Designing a nanobody against a MerR regulator

The target is a DNA-binding transcriptional regulator of the MerR family from Actinomycetes, and the sequence may represent just one domain of it.

Target sequence: MPDVEDRLSIGDVAARTGLSVHTLRFYEREGILANPIERTVGGRRYYSSHDVAWLNLCLVLRGSGMPLPTIRRYTELARQGDGTEAERLALLREHEQSVLEQIRSLNQSLDLIRHKVAIYEDYLEGSVPLTD

Starting nanobody: QVQLQESGGGLVQAGGSLRLSCAASGRNFYILQMGWYRQAPGKERELVATIFVNGNANYADSVRGRFTIARDNAKNTVYLQMNSLNPEDTAVYYCNAIAFLSSKPGPYEYWGQGTQVTVSS

Backbone model:
């Protein structure tokens, strides 16, 4: 199994995640992406495979609509480790309810769209006039 | 612990196609991202493609338009359809996954053992 502690440049992280370097810098500033381990030589920035794995989790949370401050809080709690499991669960349960509400709203919209699609399909097949 | 099992490698003529598969197995894990990397002899391992749990995919420029990555979340399996193969695609292809385990705090990276793809001219 390959070594899980790679020396990854910010460009390597960008390639693996599909994000721009600009976006990665933003996530560093927001506390979402860990600051790179800087060595004394030249101030070069290196990331580990663990940093990429953690970033991927945060991107999934972000993509589901979780607010950035909440993602930051979740990250902080996870870094603290033992004893924060209940608070982390509470954050996730709150977000779960938010996602379920979004799904309900989208399903209502889908019902309307499906109704319109059916009406237009019938009209175009010549079976039923739109007004009748 | 998550284990990755690749399959589908082999010998194919230039212009041909292959489909690689990689199944993740283990207990109580959740996959955030899967991907394929490749390493030719004497070269560094390079990214081929990744796919997030939501279906968003990223490709290396050298394979864009020729390769397609897809996933079946129910089977925790990722596929790489490789079309229009040329000899420069010859490499060991490694499956990669980023996942978390319900018994551990952070996500981890996992690698398969690799499968050989050889494209003859």
């Amino acid at each position: 199994m390959p070594d899980v502690e790679d020396r990854l440049s910010i460009g390597d992280v960008a390639a693996r995640t599909g994000l721009s370097v600009h976006t990665l810098r933003f996530y560093e500033r927001e506390g979402i992406l860990a600051n790179p381990i800087e060595r004394t030589v030249g101030g070069r920035r290196y990331y580990s495979s663990h940093d990429v794995a953690w970033l991927n989790l945060c991107l999934v949370l972000r993509g589901s609509g979780m607010p950035l401050p909440t993602i930051r809080r979740y990250t902080e709690l996870a870094r603290q480790g033992d004893g924060t499991e209940a608070e982390r669960l509470a954050l996730l349960r709150e977000h779960e309810q938010s996602v379920l509400e979004q799904i309900r709203s989208l399903n209502q919209s889908l019902d309307l769209i499906r109704h319109k699609v059916a009406i237009y399909e019938d009209y175009l097949e010549g079976s039923v006039p739109l007004t009748d | 612990q998550v284990q990755l099992q690749e399959s589908g490698g082999g010998l194919v003529q230039a212009g041909g196609s292959l489909r690689l598969s990689c199944a993740a197995s283990g207990r109580n894990f959740y996959i955030l991202q899967m991907g394929w990397y490749r390493q030719a002899p004497g070269k560094e391992r390079e990214l081929v493609a990744t796919i997030f749990v939501n279906g968003n995919a990223n490709y290396a420029d050298s394979v864009r338009g020729r390769f397609t990555i897809a996933r079946d979340n129910a089977k925790n399996t990722v596929y790489l359809q490789m079309n229009s193969l040329n000899p420069e695609d010859t490499a060991v292809y490694y499956c990669n996954a980023i996942a978390f385990l319900s018994s551990k705090p952070g996500p981890y990276e996992y690698w398969g053992q690799g499968t050989q793809v050889t494209v003859s001219s």

The site is mostly helical. It comprises target residues A15, R16, T17 and the loop residue G18, a face running from S49 to S64, and E85 and R88. That face mixes hydrophobic residues (V52, A53, W54, L57, L59, V60) with polar ones such as H50 and N56.

All structures and binding outcomes here come from computation, and none has been measured. Residues are numbered sequentially along each chain, without an antibody numbering scheme. Every replacement is in the nanobody, and each mutant is made from, and compared with, the best design so far.

1. What happens when Q33D, F52Y and Y110L are made together? Result: The mutant ranks worse. In the starting design, Q33 in CDR1 hydrogen-bonds to target N56 and the backbone of target R16, while F52 in CDR2 lies against target T17, N56 and L59. Binder Y110 has no consistent partner. The mutant cannot be placed reliably on the target, so its contacts are unknown and no single replacement can be blamed.

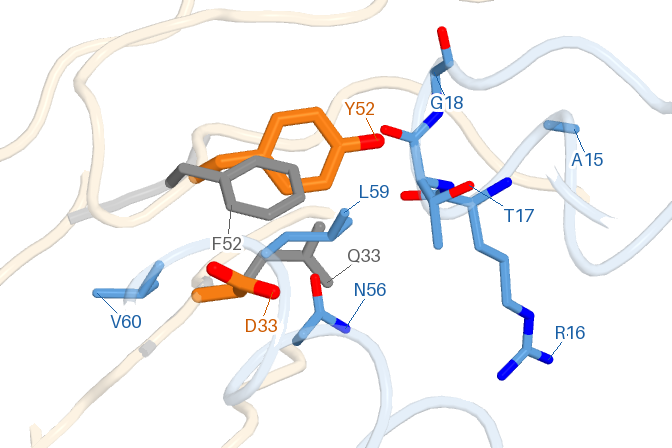
F52Y and Q33D are laid onto the earlier design's pose, with old side chains gray, new ones orange, and target A15, R16, T17, G18, N56, L59 and V60 blue. Each close-up shows one of several predicted models, with close polar atoms joined by dashes; the text counts only contacts that most of the models share.

2. What does A57T do in CDR2? Result: Predicted affinity falls. Binder A57 makes no lasting contact with the target, yet with threonine there the modelled complex becomes uncertain. A larger, branched side chain might disturb the loop, but the contacts do not explain the loss.

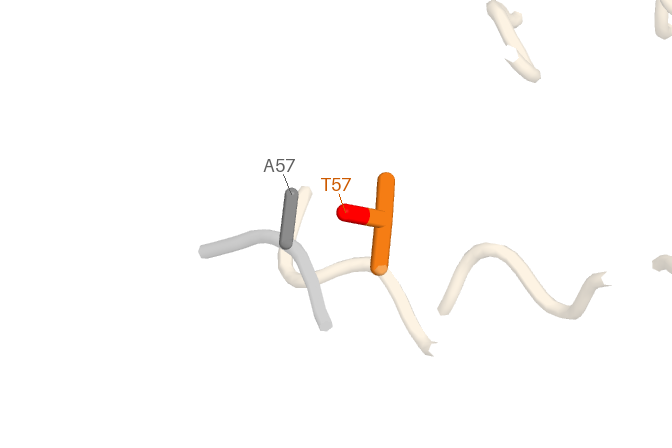
A57T is shown with no target residue near enough to draw.

3. How does T50G, also in CDR2, fare? Result: It is predicted to weaken binding. Binder T50 only grazes target R16, and the glycine mutant has no dependable binding geometry. Glycine removes the side chain and frees the backbone, so the threonine may matter mainly as support for CDR2.

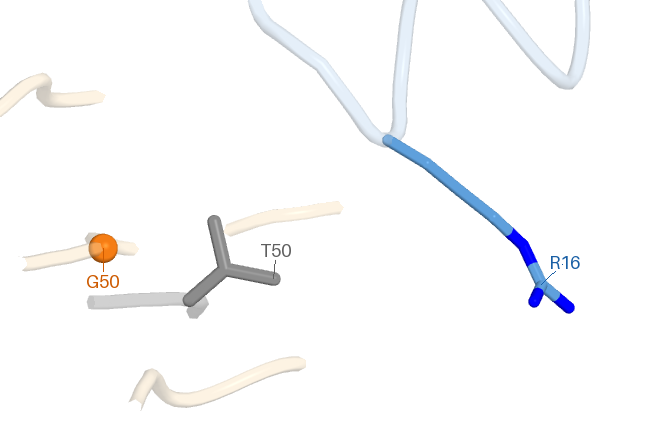
T50G appears beside target R16.

4. What comes of combining L32V, N58Y and E109P? Result: Predicted binding is weaker. Binder L32 rests on target N56 and L57, and binder N58 brushes target T17 and G18. E109 in CDR3 forms a salt bridge with target R16 and a hydrogen bond with target S49. Proline cannot supply that charge, which is one plausible cost, but the mutant's placement is unresolved and the three effects cannot be separated.

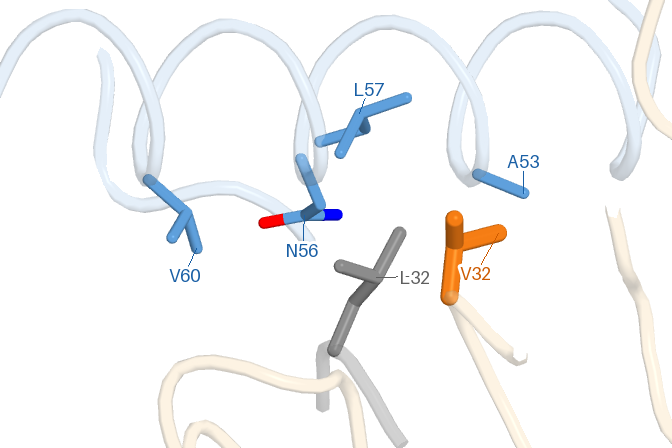
L32V is shown with target A53, N56, L57 and V60.

5. Where does I98L in CDR3 lead? Result: This mutant ranks worse, and the starting design remains the best design so far. Binder I98 sits against target A53, whereas the leucine version yields no trustworthy arrangement. The two side chains are equal in size and similarly hydrophobic, which suggests that the position of the branch matters.

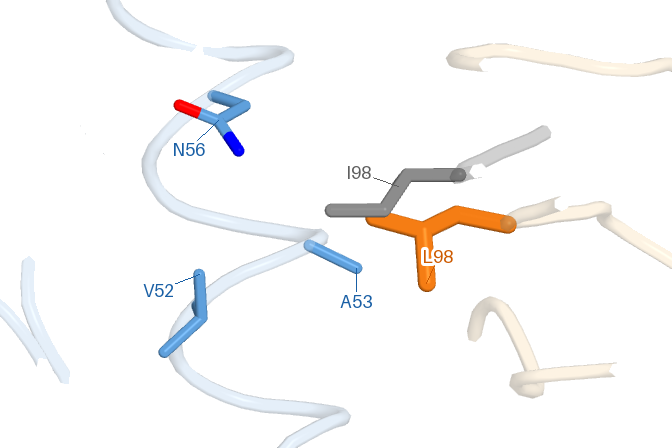
I98L appears with target V52, A53 and N56.

6. What about Q33N, N54F and P105L together? Result: Predicted affinity rises, and all three are carried forward. The shorter N33 keeps the hydrogen bond to target N56 but gives up the one to the backbone of target R16. Where binder N54 had no regular partner, F54 covers target V60 and G63. Binder P105 only skimmed target W54, while L105 leans on target E85. Elsewhere, binder E109 loses its hydrogen bond to target S49. Burying more nonpolar surface may outweigh the lost bonds, though the credit belongs to the set.

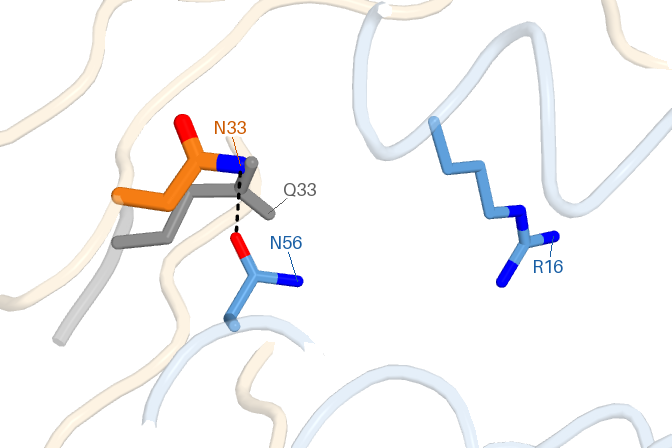
Q33N is shown with target R16 and N56.

7. How does I98L behave in this new background? Result: It is again predicted to diminish binding, so isoleucine stays. This time both versions can be placed, and each contacts target A53 and N56. The contacts therefore do not explain the difference, although both tests fit a preference for the shape of isoleucine.

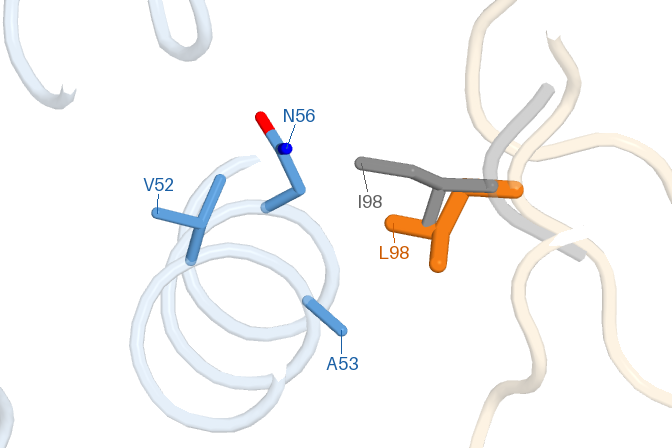
I98L is seen alongside target V52, A53 and N56.

8. What follows from F52L, N58S and P107L? Result: The combination ranks worse. In the best design so far, F52 meets target T17, N56 and L59, and P107 nestles against target A53, W54 and L57. Binder N58 hydrogen-bonds to the backbone of target A15 and touches target G18. The mutant's position on the target is uncertain. Losing a broad aromatic face, an amide's reach or proline's rigidity could each contribute.

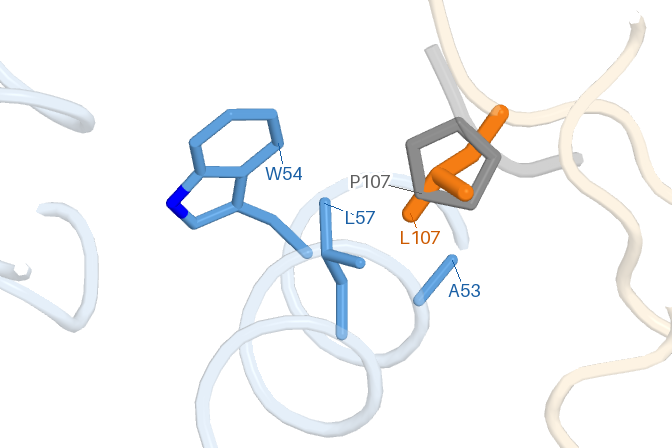
P107L appears with target A53, W54 and L57.

9. And if the replacements are F54L, N58R and P107G? Result: Predicted affinity falls, and the mutant is set aside. L54 does not maintain the contact that F54 had with target V60 and G63. R58 bonds to the backbone of target A14 instead of A15. G107 trades proline's packing against target A53, W54 and L57 for a backbone hydrogen bond to target H50. The nanobody also shifts: its L32 moves from target V60 toward A53 and N56, its N33 bonds to the backbone of target R16, and its Y37 and L47 leave target R16 and A15. The new hydrogen bonds apparently do not repay the lost packing.

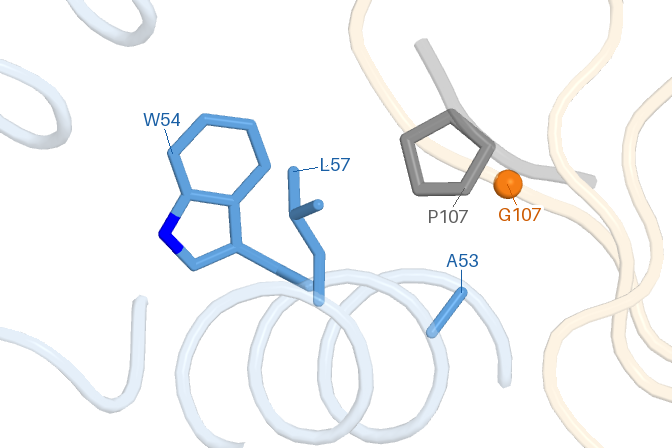
P107G is shown with target A53, W54 and L57.

10. What is the effect of F100L in CDR3? Result: It is predicted to strengthen binding and joins the best design so far. Both phenylalanine and leucine contact target L57. Elsewhere, binder Y37 gains a hydrogen bond to the backbone of target R16, and binder F52 reaches target V60. The smaller side chain may let the surfaces settle together, enough to offset binder E44 coming near the similarly charged target D12.

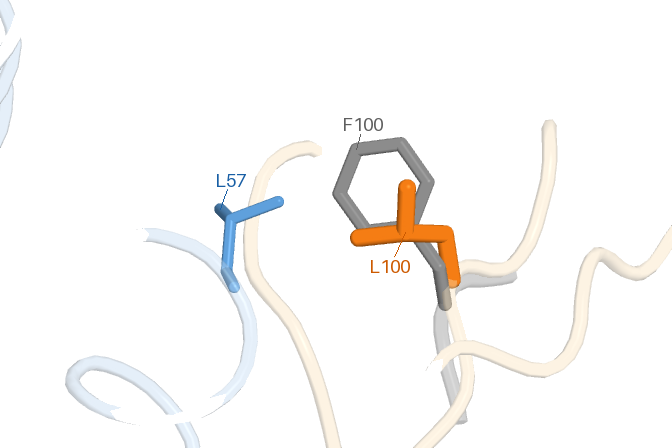
F100L appears beside target L57.

11. What happens when V53D puts a charge into CDR2? Result: Predicted binding is essentially unchanged, and valine is retained. Aspartate lies against target V60 just as valine does. Binder N58 gains a hydrogen bond to the backbone of target A15, and binder E44 is no longer close to target D12. However, binder Y37 loses its bond to target R16, and binder F54 loses touch with target G63. These changes may cancel, and the charge may be tolerated because it can still reach water.

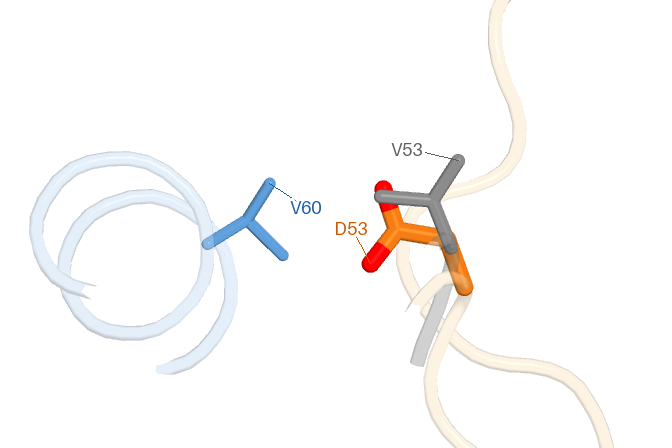
V53D is shown next to target V60.

12. How does G106D in CDR3 turn out? Result: Predicted binding is stronger, making this the best design so far. The glycine hardly reached target W54, whereas D106 rests against target H50 and W54 and hydrogen-bonds to that histidine. Binder Y108 now meets target H50 too, and binder E44 no longer sits near target D12. A carboxylate is a good acceptor for a histidine's ring NH, so the replacement probably anchors this part of the loop.

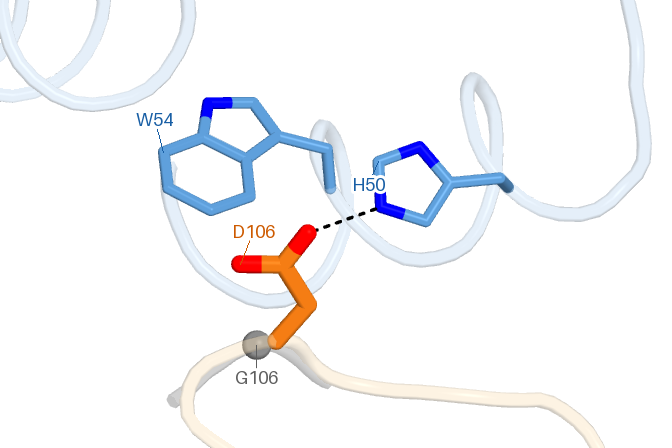
G106D appears with target H50 and W54.

13. What does aspartate do in CDR1, as L32D? Result: Predicted affinity falls sharply. Binder L32 lies across target L57 and V60, while D32 makes only glancing contact with target N56 and V60. Binder N33 switches its hydrogen bond from target N56 to the R16 backbone, binder F52 slips from target N56 and L59 toward T17, and binder L100 picks up target N56. A charge facing this hydrophobic patch probably pays heavily for shedding water and unsettles its neighbours.

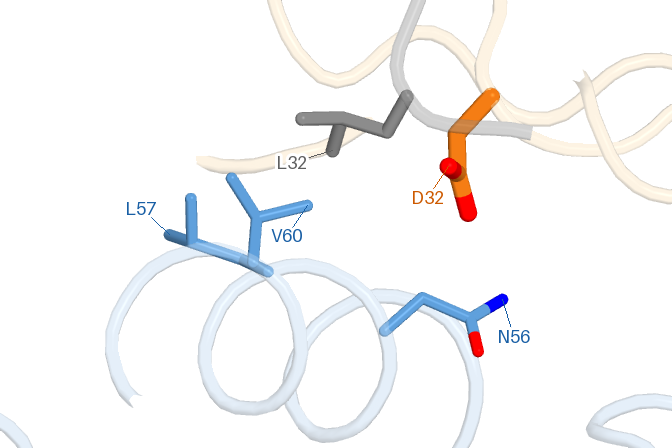
L32D is shown with target N56, L57 and V60.

14. What do N28G, I31T and F52N do together? Result: The mutant ranks far worse. Binder N28 and I31 do not consistently touch the target, but F52 spans target N56, L59 and V60. No reliable complex emerges for the mutant. Exchanging that ring for a small polar amide is a likely cost, though the two CDR1 replacements could also alter their loop.

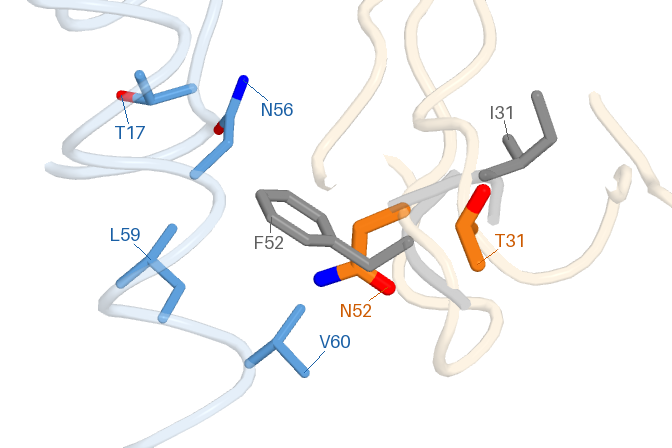
F52N and I31T appear with target T17, N56, L59 and V60.

15. What about L32Y? Result: Predicted binding is much weaker, so leucine stays. Binder L32 fits against target L57 and V60, while the tyrosine mutant cannot be positioned with confidence. Tyrosine may be too bulky and, like aspartate, too polar at its tip for this patch.

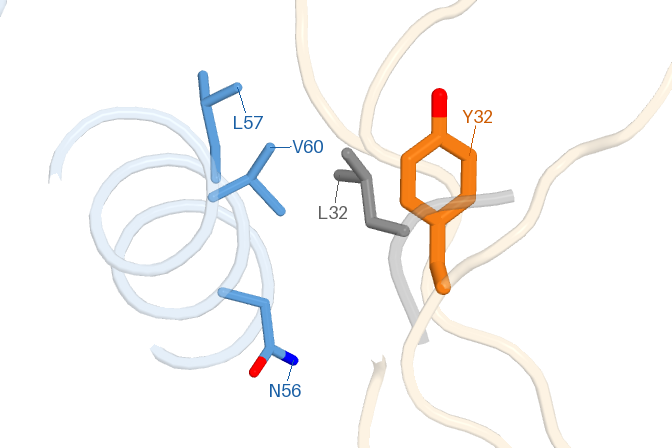
L32Y is seen with target N56, L57 and V60.

The best design overall is mutant 12, which carries Q33N, N54F, F100L, P105L and G106D. It ranks far better than the starting nanobody, and its interface is predicted with confidence.

Final sequence: QVQLQESGGGLVQAGGSLRLSCAASGRNFYILNMGWYRQAPGKERELVATIFVFGNANYADSVRGRFTIARDNAKNTVYLQMNSLNPEDTAVYYCNAIALLSSKLDPYEYWGQGTQVTVSS

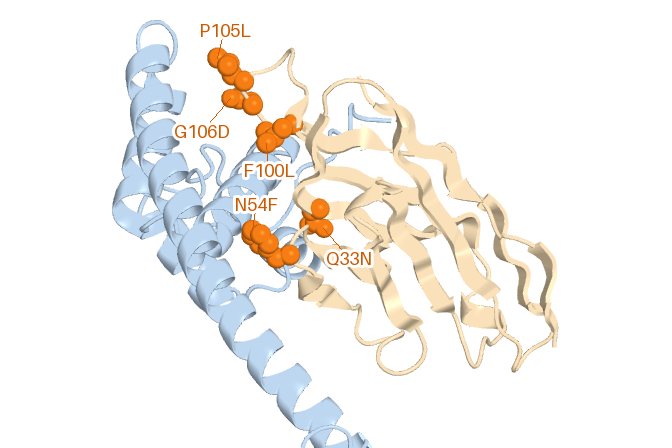
The whole final complex shows the target in pale blue and the binder in pale orange, with side chains that differ from the start as orange spheres.

What, then, does this target want from a binder? The predictions favor well-fitted hydrophobic side chains along its helical face. Binder L32 covers target L57 and V60, binder I98 meets target A53 and N56, and leucine is preferred to phenylalanine at binder position 100, against target L57. Binder F52 spans target N56, L59 and V60, binder F54 covers target V60, G63 and S64, and binder P107 sits on target A53, W54 and L57, although these three are tested only in combinations.

Around that core, the favored design pairs polar groups with specific partners: binder N33 with target N56, binder D106 with target H50, and binder E109 with target R16. Framework residues Y37 and L47 add packing against target R16 and A15. Binder L105 has no steady contact in the final complex, so its own value is unclear.

The predictions argue against aspartate or tyrosine at binder position 32, leucine at 98, glycine at 50 and threonine at 57, and every combination that replaces F52 or P107 ranks worse. The value of a charge depends on its surroundings: aspartate is predicted to boost binding at binder position 106, leave it about the same at 53 and greatly diminish it at 32.